# Side-chain replacements in a nanobody designed against a CopG-family protein

## The starting complex

The target was a ribbon-helix-helix protein of the CopG family from the Rhizobium/Agrobacterium group. All structures and binding effects described here were predicted by computation, and none was measured.

Target sequence: MTIELDITPDLAARIDALAARAGVSRSRIIQDALEQGHSIAWQEHFIGKVKAAIEAADRGDFASEAEIDRVLNKYRPG

Starting nanobody: QVQLVESGGGLVQVGGSLRLSCVVSGSSAFALHMGWYRQAPGKRREMVADILFTGSTNYAGSVKGRFTISRDNAKKTSYLQMNNVKPEDTGVYYCRLSGRSDYWGQGTQVTVSS

Structure prediction before any mutation:
Amino acid sequence: MTIELDITPDLAARIDALAARAGVSRSRIIQDALEQGHSIAWQEHFIGKVKAAIEAADRGDFASEAEIDRVLNKYRPG
Amino acid sequence: QVQLVESGGGLVQVGGSLRLSCVVSGSSAFALHMGWYRQAPGKRREMVADILFTGSTNYAGSVKGRFTISRDNAKKTSYLQMNNVKPEDTGVYYCRLSGRSDYWGQGTQVTVSS
């Protein structure tokens, strides 16, 4: 089912940026916000932490793998 | 090089269970989004389940309540637990890593028999 939303250009751009960074649809970002209560601002902040942890892990920083796991497990639905 | 390798496919009886695994090598980028897709003969590839960087999960209506997606970040592995399988679950199952680039595994066959 499809619904139509009338939102500000700024909010639309933020949703599009999140979708691009995560490699998912706009709908998946909105679904997470609506179903899980993860506001767009919260998602923007959190994806930044995830990406930083990924970059540190790719550099071979041992704390990064534990940090990735800790960050993701903190918010994983139970 | 980023590689995704699926395993755990095979023959399973109707009503049975099977667990698929997808091991990611060459990147920690799996933490942004991991998805499982399937393709039955003569049909388009369809999403089965995914897990987003926020930890939230999503499922196709046809598998909700029967399948569970999870991941183990220490092992860089995603799992698809398939319970109470049905004949319509037969197909090739692919894992997908998305983000900056879009990566797919080679696929693992699941065949549900009566």

Residues are numbered sequentially along each chain, not by an antibody scheme.

The nanobody sat on a largely helical surface. In CDR2, Phe53 lay against target Ala22, Gln43, Phe46 and Ile47, and Leu52 against target Val24, Arg28 and Asp32. Binder Asp50 formed a salt bridge with target Arg28, while binder Thr54 and Ser56 hydrogen-bonded to target Asp32. CDR1 covered target Ile47, Lys51 and Ile54, and CDR3 reached target Gly23.

Each design was compared with the baseline, the best design up to that point. Replacements always refer to the binder.

## The CDR2 edge and neighboring loops

S56G was predicted to be advantageous and became the baseline. Glycine gave up the serine's side-chain hydrogen bonds to target Arg28 and Asp32 but kept the backbone bond to Arg28. Binder Thr54 gained a hydrogen bond to target His38, so a small adjustment of the loop may have outweighed the losses.

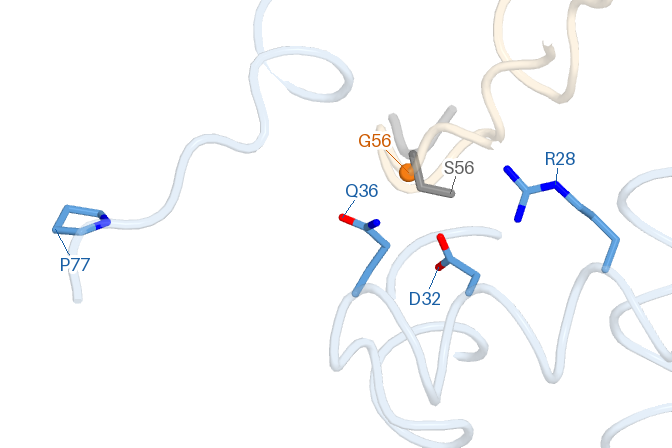
S56G is shown near target Arg28, Asp32 and Gln36, with the old side chain gray, the new one orange and target residues blue. Only one of the repeated predictions is pictured each time, with dashes for its possible hydrogen bonds; the description keeps to bonds found in a majority of the models.

A29Y/F30V/G56T was expected to be a much weaker binder and was dropped. In CDR1, Tyr29 found no stable partner, while Val30 picked up target Lys51, Ile54 and Glu55. In CDR2, Thr56 added a hydrogen bond to target Asp32. However, binder Ala31 and Leu32 left target Ile54, and binder Ser28 lost its bond to target Asp58, suggesting that CDR1 had been displaced.

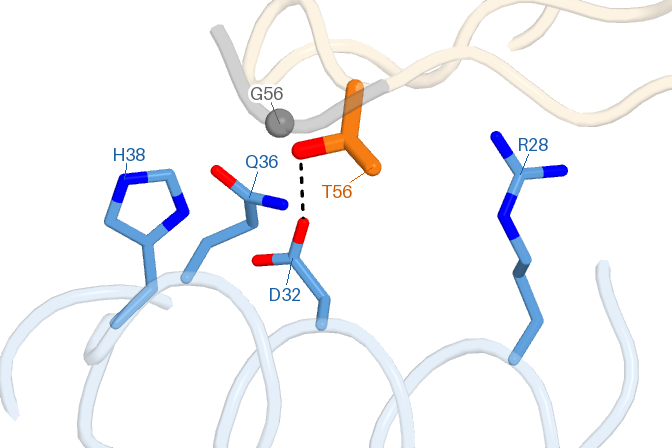
G56T is shown with target Arg28, Asp32, Gln36 and His38.

H33Y/M34V/G99W was computed to be favorable, and all three replacements were carried forward. In CDR3, Gly99 had only grazed the target, whereas Trp99 lay across target Lys51, Ile54 and Glu55. Binder Tyr33 kept the histidine's contact with target Val24, and position 34 stayed out of the interface. Burial of the broad indole ring was a plausible source of the gain, although it was not tested alone.

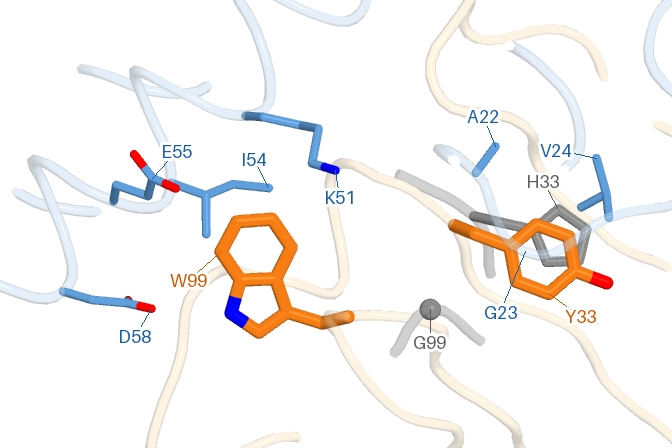
G99W and H33Y are shown with target Val24, Lys51, Ile54 and Glu55.

S28T/L52F/W99R was predicted to be severely damaging, leaving the baseline unchanged. Binder Arg99 abandoned the surface the tryptophan had covered, and Thr28 traded a backbone bond to target Asp58 for contact with target Ile68. Binder Phe52 reached further than leucine, adding target Ala22 and Ile29, but the extra contacts did not rescue the design.

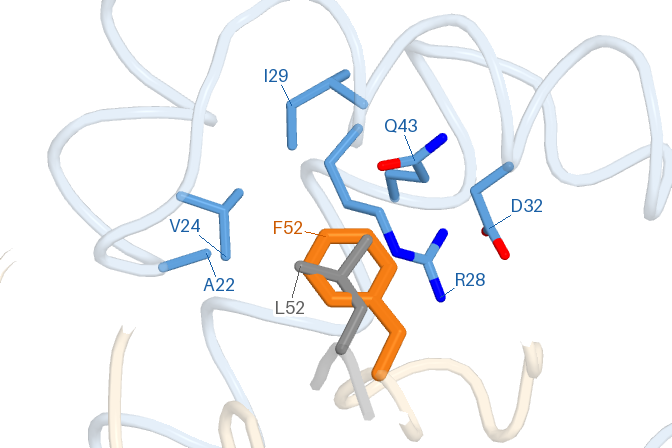
L52F is shown with target Ala22, Val24, Arg28, Ile29 and Asp32.

## CDR1 and the acidic patch

S28W/A31R/S98A was expected to be a stronger binder and became the baseline. Binder Trp28 kept the backbone bond to target Asp58 and added packing against target Ala57, Glu65 and Ile68. Binder Arg31 retained the contact with target Ile54 and formed a salt bridge with target Asp69, a natural pairing on this acidic stretch. In CDR3, Ala98 settled against target Gly23. The three contributions could not be separated.

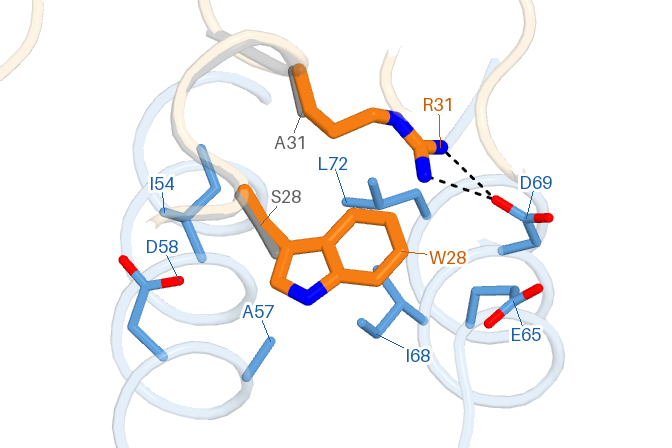
S28W and A31R are shown with target Ile54, Asp58, Glu65, Ile68 and Asp69.

## The center of CDR2 and its surroundings

I51A/L52V/F53Y was computed to be strongly unfavorable and was discarded. Binder position 51 had hardly touched the target, but the shorter Val52 lost most of the leucine's packing on target Val24, Arg28 and Asp32. Binder Tyr53 exchanged target Gln43 for Val50. Reduced packing, or a hydroxyl in a mostly nonpolar pocket, could have been responsible.

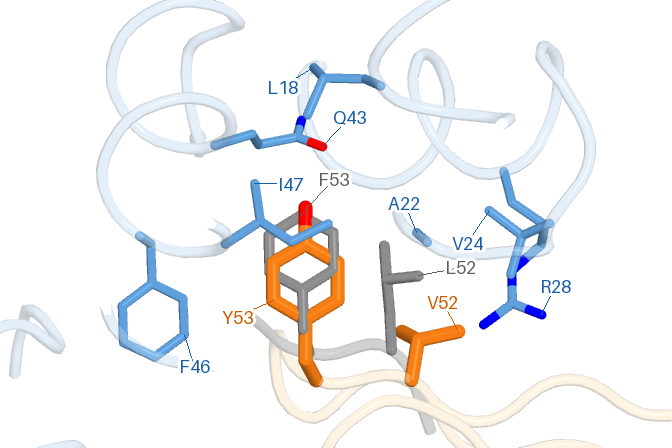
F53Y and L52V are shown with target Val24, Arg28, Phe46 and Ile47.

L32I/L52I/G55D was also expected to be a far weaker binder than the baseline, despite a new salt bridge from binder Asp55 to target Arg76. Binder Ile32 left target Ile47 for Ala22, Val50 and Ile54, and binder Ile52 lost target Val24. Branching close to the backbone may have suited these sites poorly, and removing a glycine may have strained CDR2.

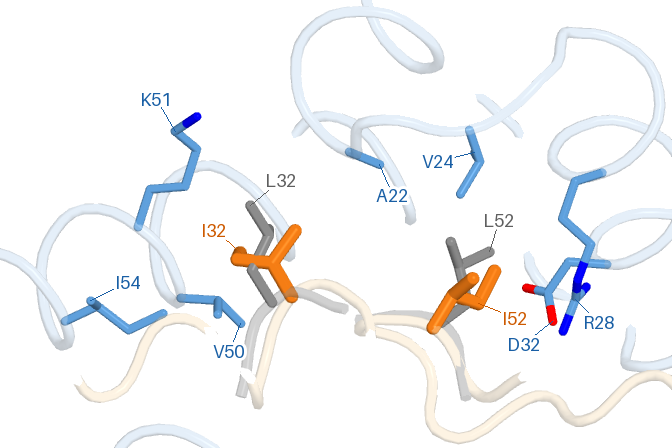
L32I and L52I are shown with target Val24, Arg28, Val50 and Ile54.

T57I was predicted to be tolerated, with essentially no change, and was not retained. Both side chains only brushed target Arg28, and the isoleucine's added contact with target Gln36 was equally marginal.

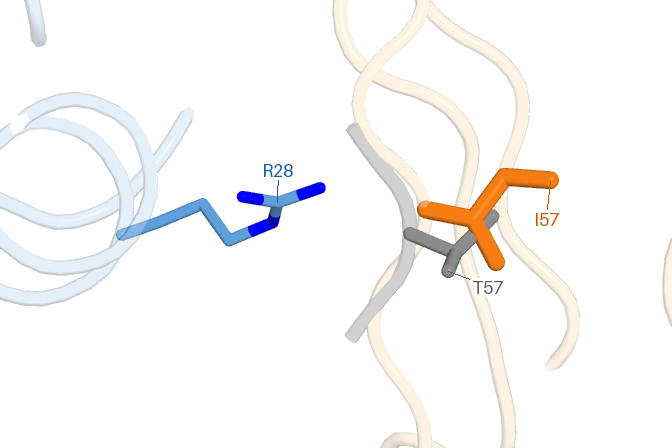
T57I is shown beside target Arg28.

S27N/L52I/F53R was predicted to be highly damaging and was rejected. It could not be placed reliably on the target, so its contacts were unknown. The replacements altered binder Ser27, which had hydrogen-bonded to target Asp58, and both hydrophobic residues at the center of CDR2. A charge would probably be costly beside target Phe46 and Ile47.

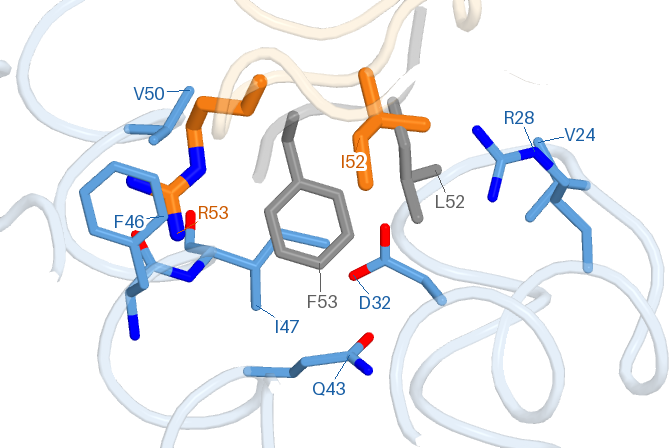
F53R and L52I, laid onto the earlier design's pose, are shown with target Val24, Arg28, Phe46 and Ile47.

R31E/Y33N/G56R was computed to be very unfavorable and was set aside, again without a dependable binding mode. In the baseline arrangement, binder Glu31 would face target Asp69 and binder Arg56 would approach target Arg28, both like-charge pairs. Binder Asn33 would offer target Val24 less surface than tyrosine had.

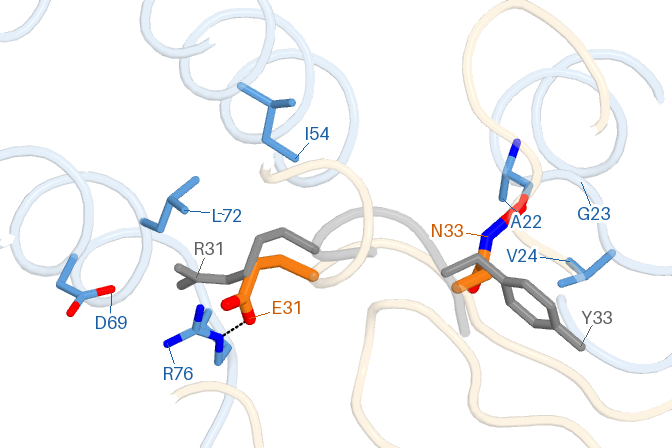
R31E and Y33N are shown with target Val24, Ile54 and Asp69.

F53S on its own was expected to be a much weaker binder and was not kept. Serine lost the ring's contacts with target Ala22, Gln43, Phe46 and Ile47, touching only target Val50. Neighboring binder Asp50 and Leu52 also lost some packing. This single replacement suggested that the phenylalanine both filled the pocket and held CDR2 in place.

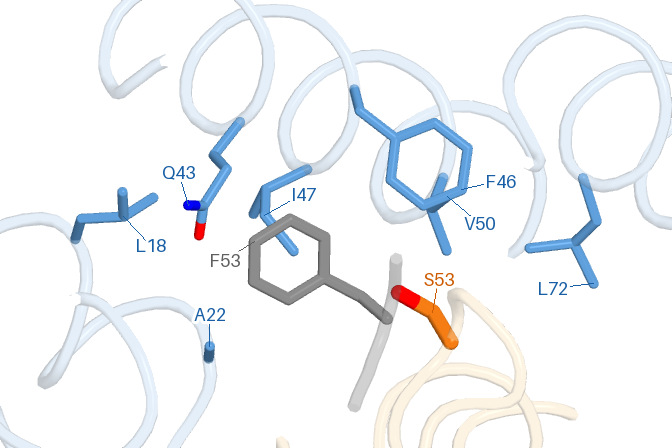
F53S is shown with target Ala22, Gln43, Phe46, Ile47 and Val50.

W28S/T54Y/A98S was predicted to be very damaging, so the baseline stood. Binder Tyr54 kept the hydrogen bond to target Asp32 and reached target Phe46 and Arg76, but lost the bond to target His38. Binder Ser28 swapped the tryptophan's packing for a hydrogen bond to target Glu65, and Ser98 loosened from target Gly23. Binder Leu52 and Asn58 each lost a contact, possibly because the bulky tyrosine shifted CDR2.

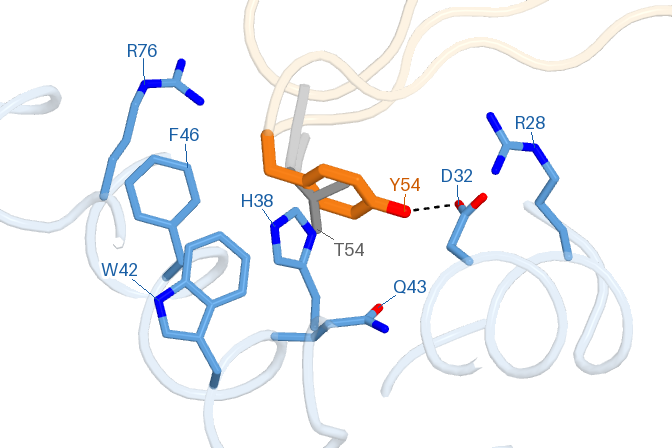
T54Y is shown with target Asp32, His38, Trp42, Phe46 and Arg76.

F53L/T57V/N58L was computed to be strongly unfavorable and was dropped; no reliable complex emerged. Binder Leu53 offered the pocket a smaller, nonaromatic side chain, and Leu58 could not reproduce the asparagine's hydrogen bond to target Gln31. Binder position 57 seemed a less likely cause, given its tolerance of isoleucine.

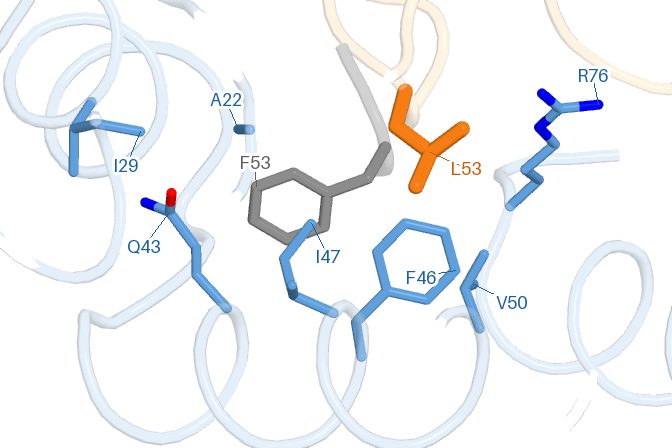
F53L is shown with target Ala22, Gln43, Phe46 and Ile47.

## CDR3 and the polar rim

R96Q was expected to be a weaker binder and was not adopted. In CDR3, Arg96 had hydrogen-bonded to the backbone of target Gly23, which the shorter glutamine apparently could not reach. Binder Leu32 and Trp99 also lost contact with target Lys51.

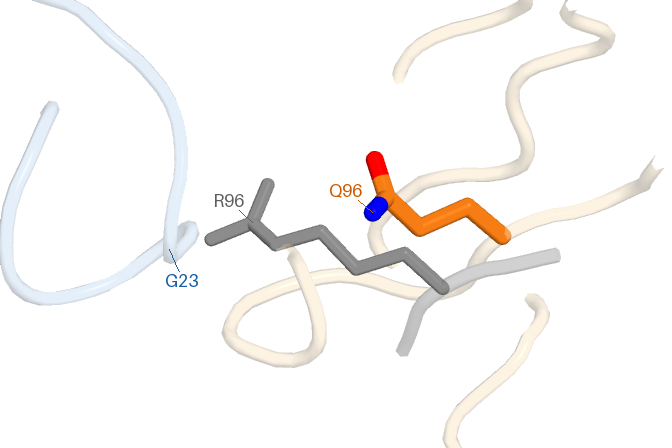
R96Q is shown near target Gly23.

S27L/D50E/T54D was predicted to be severely damaging and was discarded, with its position on the target unresolved. Binder Leu27 removed the hydroxyl that had bonded to target Asp58, and Glu50 lengthened the partner of target Arg28. Binder Asp54 would put a negative charge beside target Asp32, where threonine had formed a hydrogen bond.

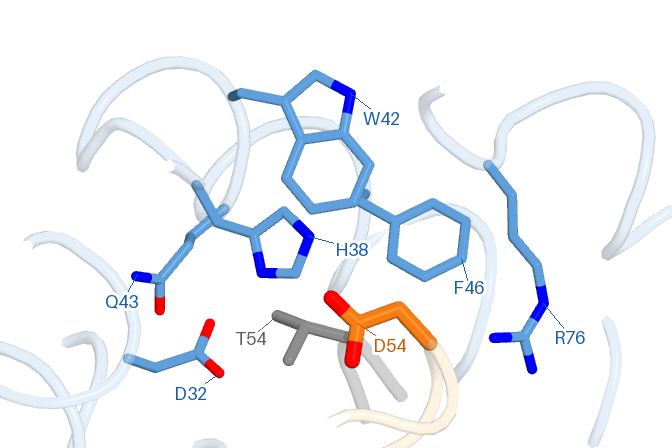
T54D, laid onto the earlier design's pose, is shown with target Asp32, His38 and Trp42.

W28S/G56S/A98T was computed to be favorable and became the baseline. Binder Ser28 gave up the tryptophan's contacts and hydrogen-bonded to target Glu65, while binder Arg31 gained a salt bridge to Glu65 and packing on target Ile68. Binder Ser56 restored its bonds to target Arg28 and Asp32, and Thr98 added one to the backbone of target Ala22. W28S had also appeared in a rejected design, and removing Ser56 had earlier been favorable, so these effects probably depended on the accompanying residues.

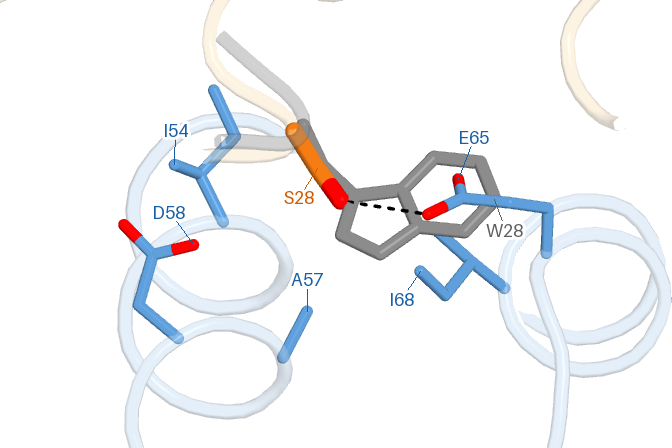
W28S is shown with target Ala57, Asp58, Glu65 and Ile68.

S27Y/D50Y/W99R was expected to be a far weaker binder and was rejected. No trustworthy arrangement was found. The replacements removed binder Ser27, the partner of target Asp58, along with the acid paired with target Arg28 and the ring covering target Lys51, Ile54 and Glu55.

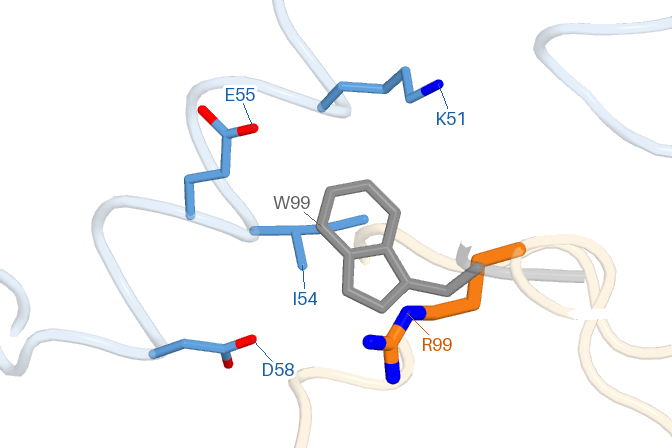
W99R, laid onto the earlier design's pose, is shown with target Lys51, Ile54 and Glu55.

## The resulting interface

The best design differed from the start by A31R/H33Y/M34V/S98T/G99W. It was expected to be a much stronger binder, and its interface was modelled with confidence.

Final nanobody: QVQLVESGGGLVQVGGSLRLSCVVSGSSAFRLYVGWYRQAPGKRREMVADILFTGSTNYAGSVKGRFTISRDNAKKTSYLQMNNVKPEDTGVYYCRLTWRSDYWGQGTQVTVSS

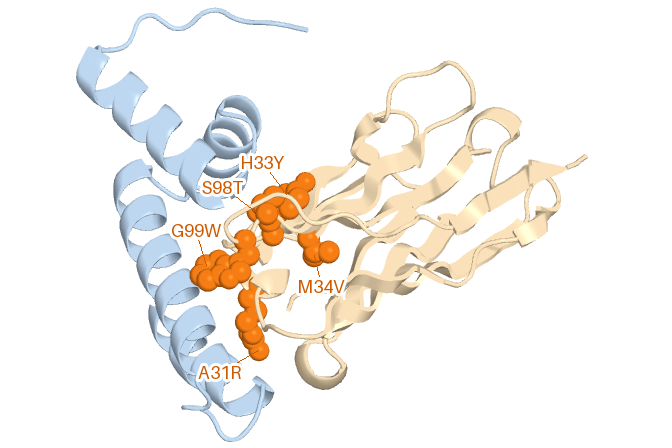
The final complex is shown with the target pale blue, the binder pale orange and side chains that differ from the start as orange spheres.

The predictions favored a hydrophobic center with phenylalanine at binder position 53, against target Phe46 and Ile47, and leucines at binder positions 32 and 52. Around it they favored binder Asp50 opposite target Arg28, Thr54 at target Asp32, and a small residue, glycine or serine, at binder position 56. In CDR1, Arg31 complemented target Glu65 and Asp69. In CDR3, Arg96 and Thr98 bonded to the target backbone at Gly23 and Ala22, while Trp99 covered target Lys51, Ile54 and Glu55. Binder position 57 tolerated isoleucine, and position 28 accommodated serine or tryptophan.

Single replacements argued most directly against serine at binder position 53 and glutamine at 96. With less certainty, because several residues changed together, the predictions also disfavored other replacements at binder positions 50, 52 and 53, tyrosine at 54, arginine at 99, and acidic side chains facing target Asp32 or Asp69.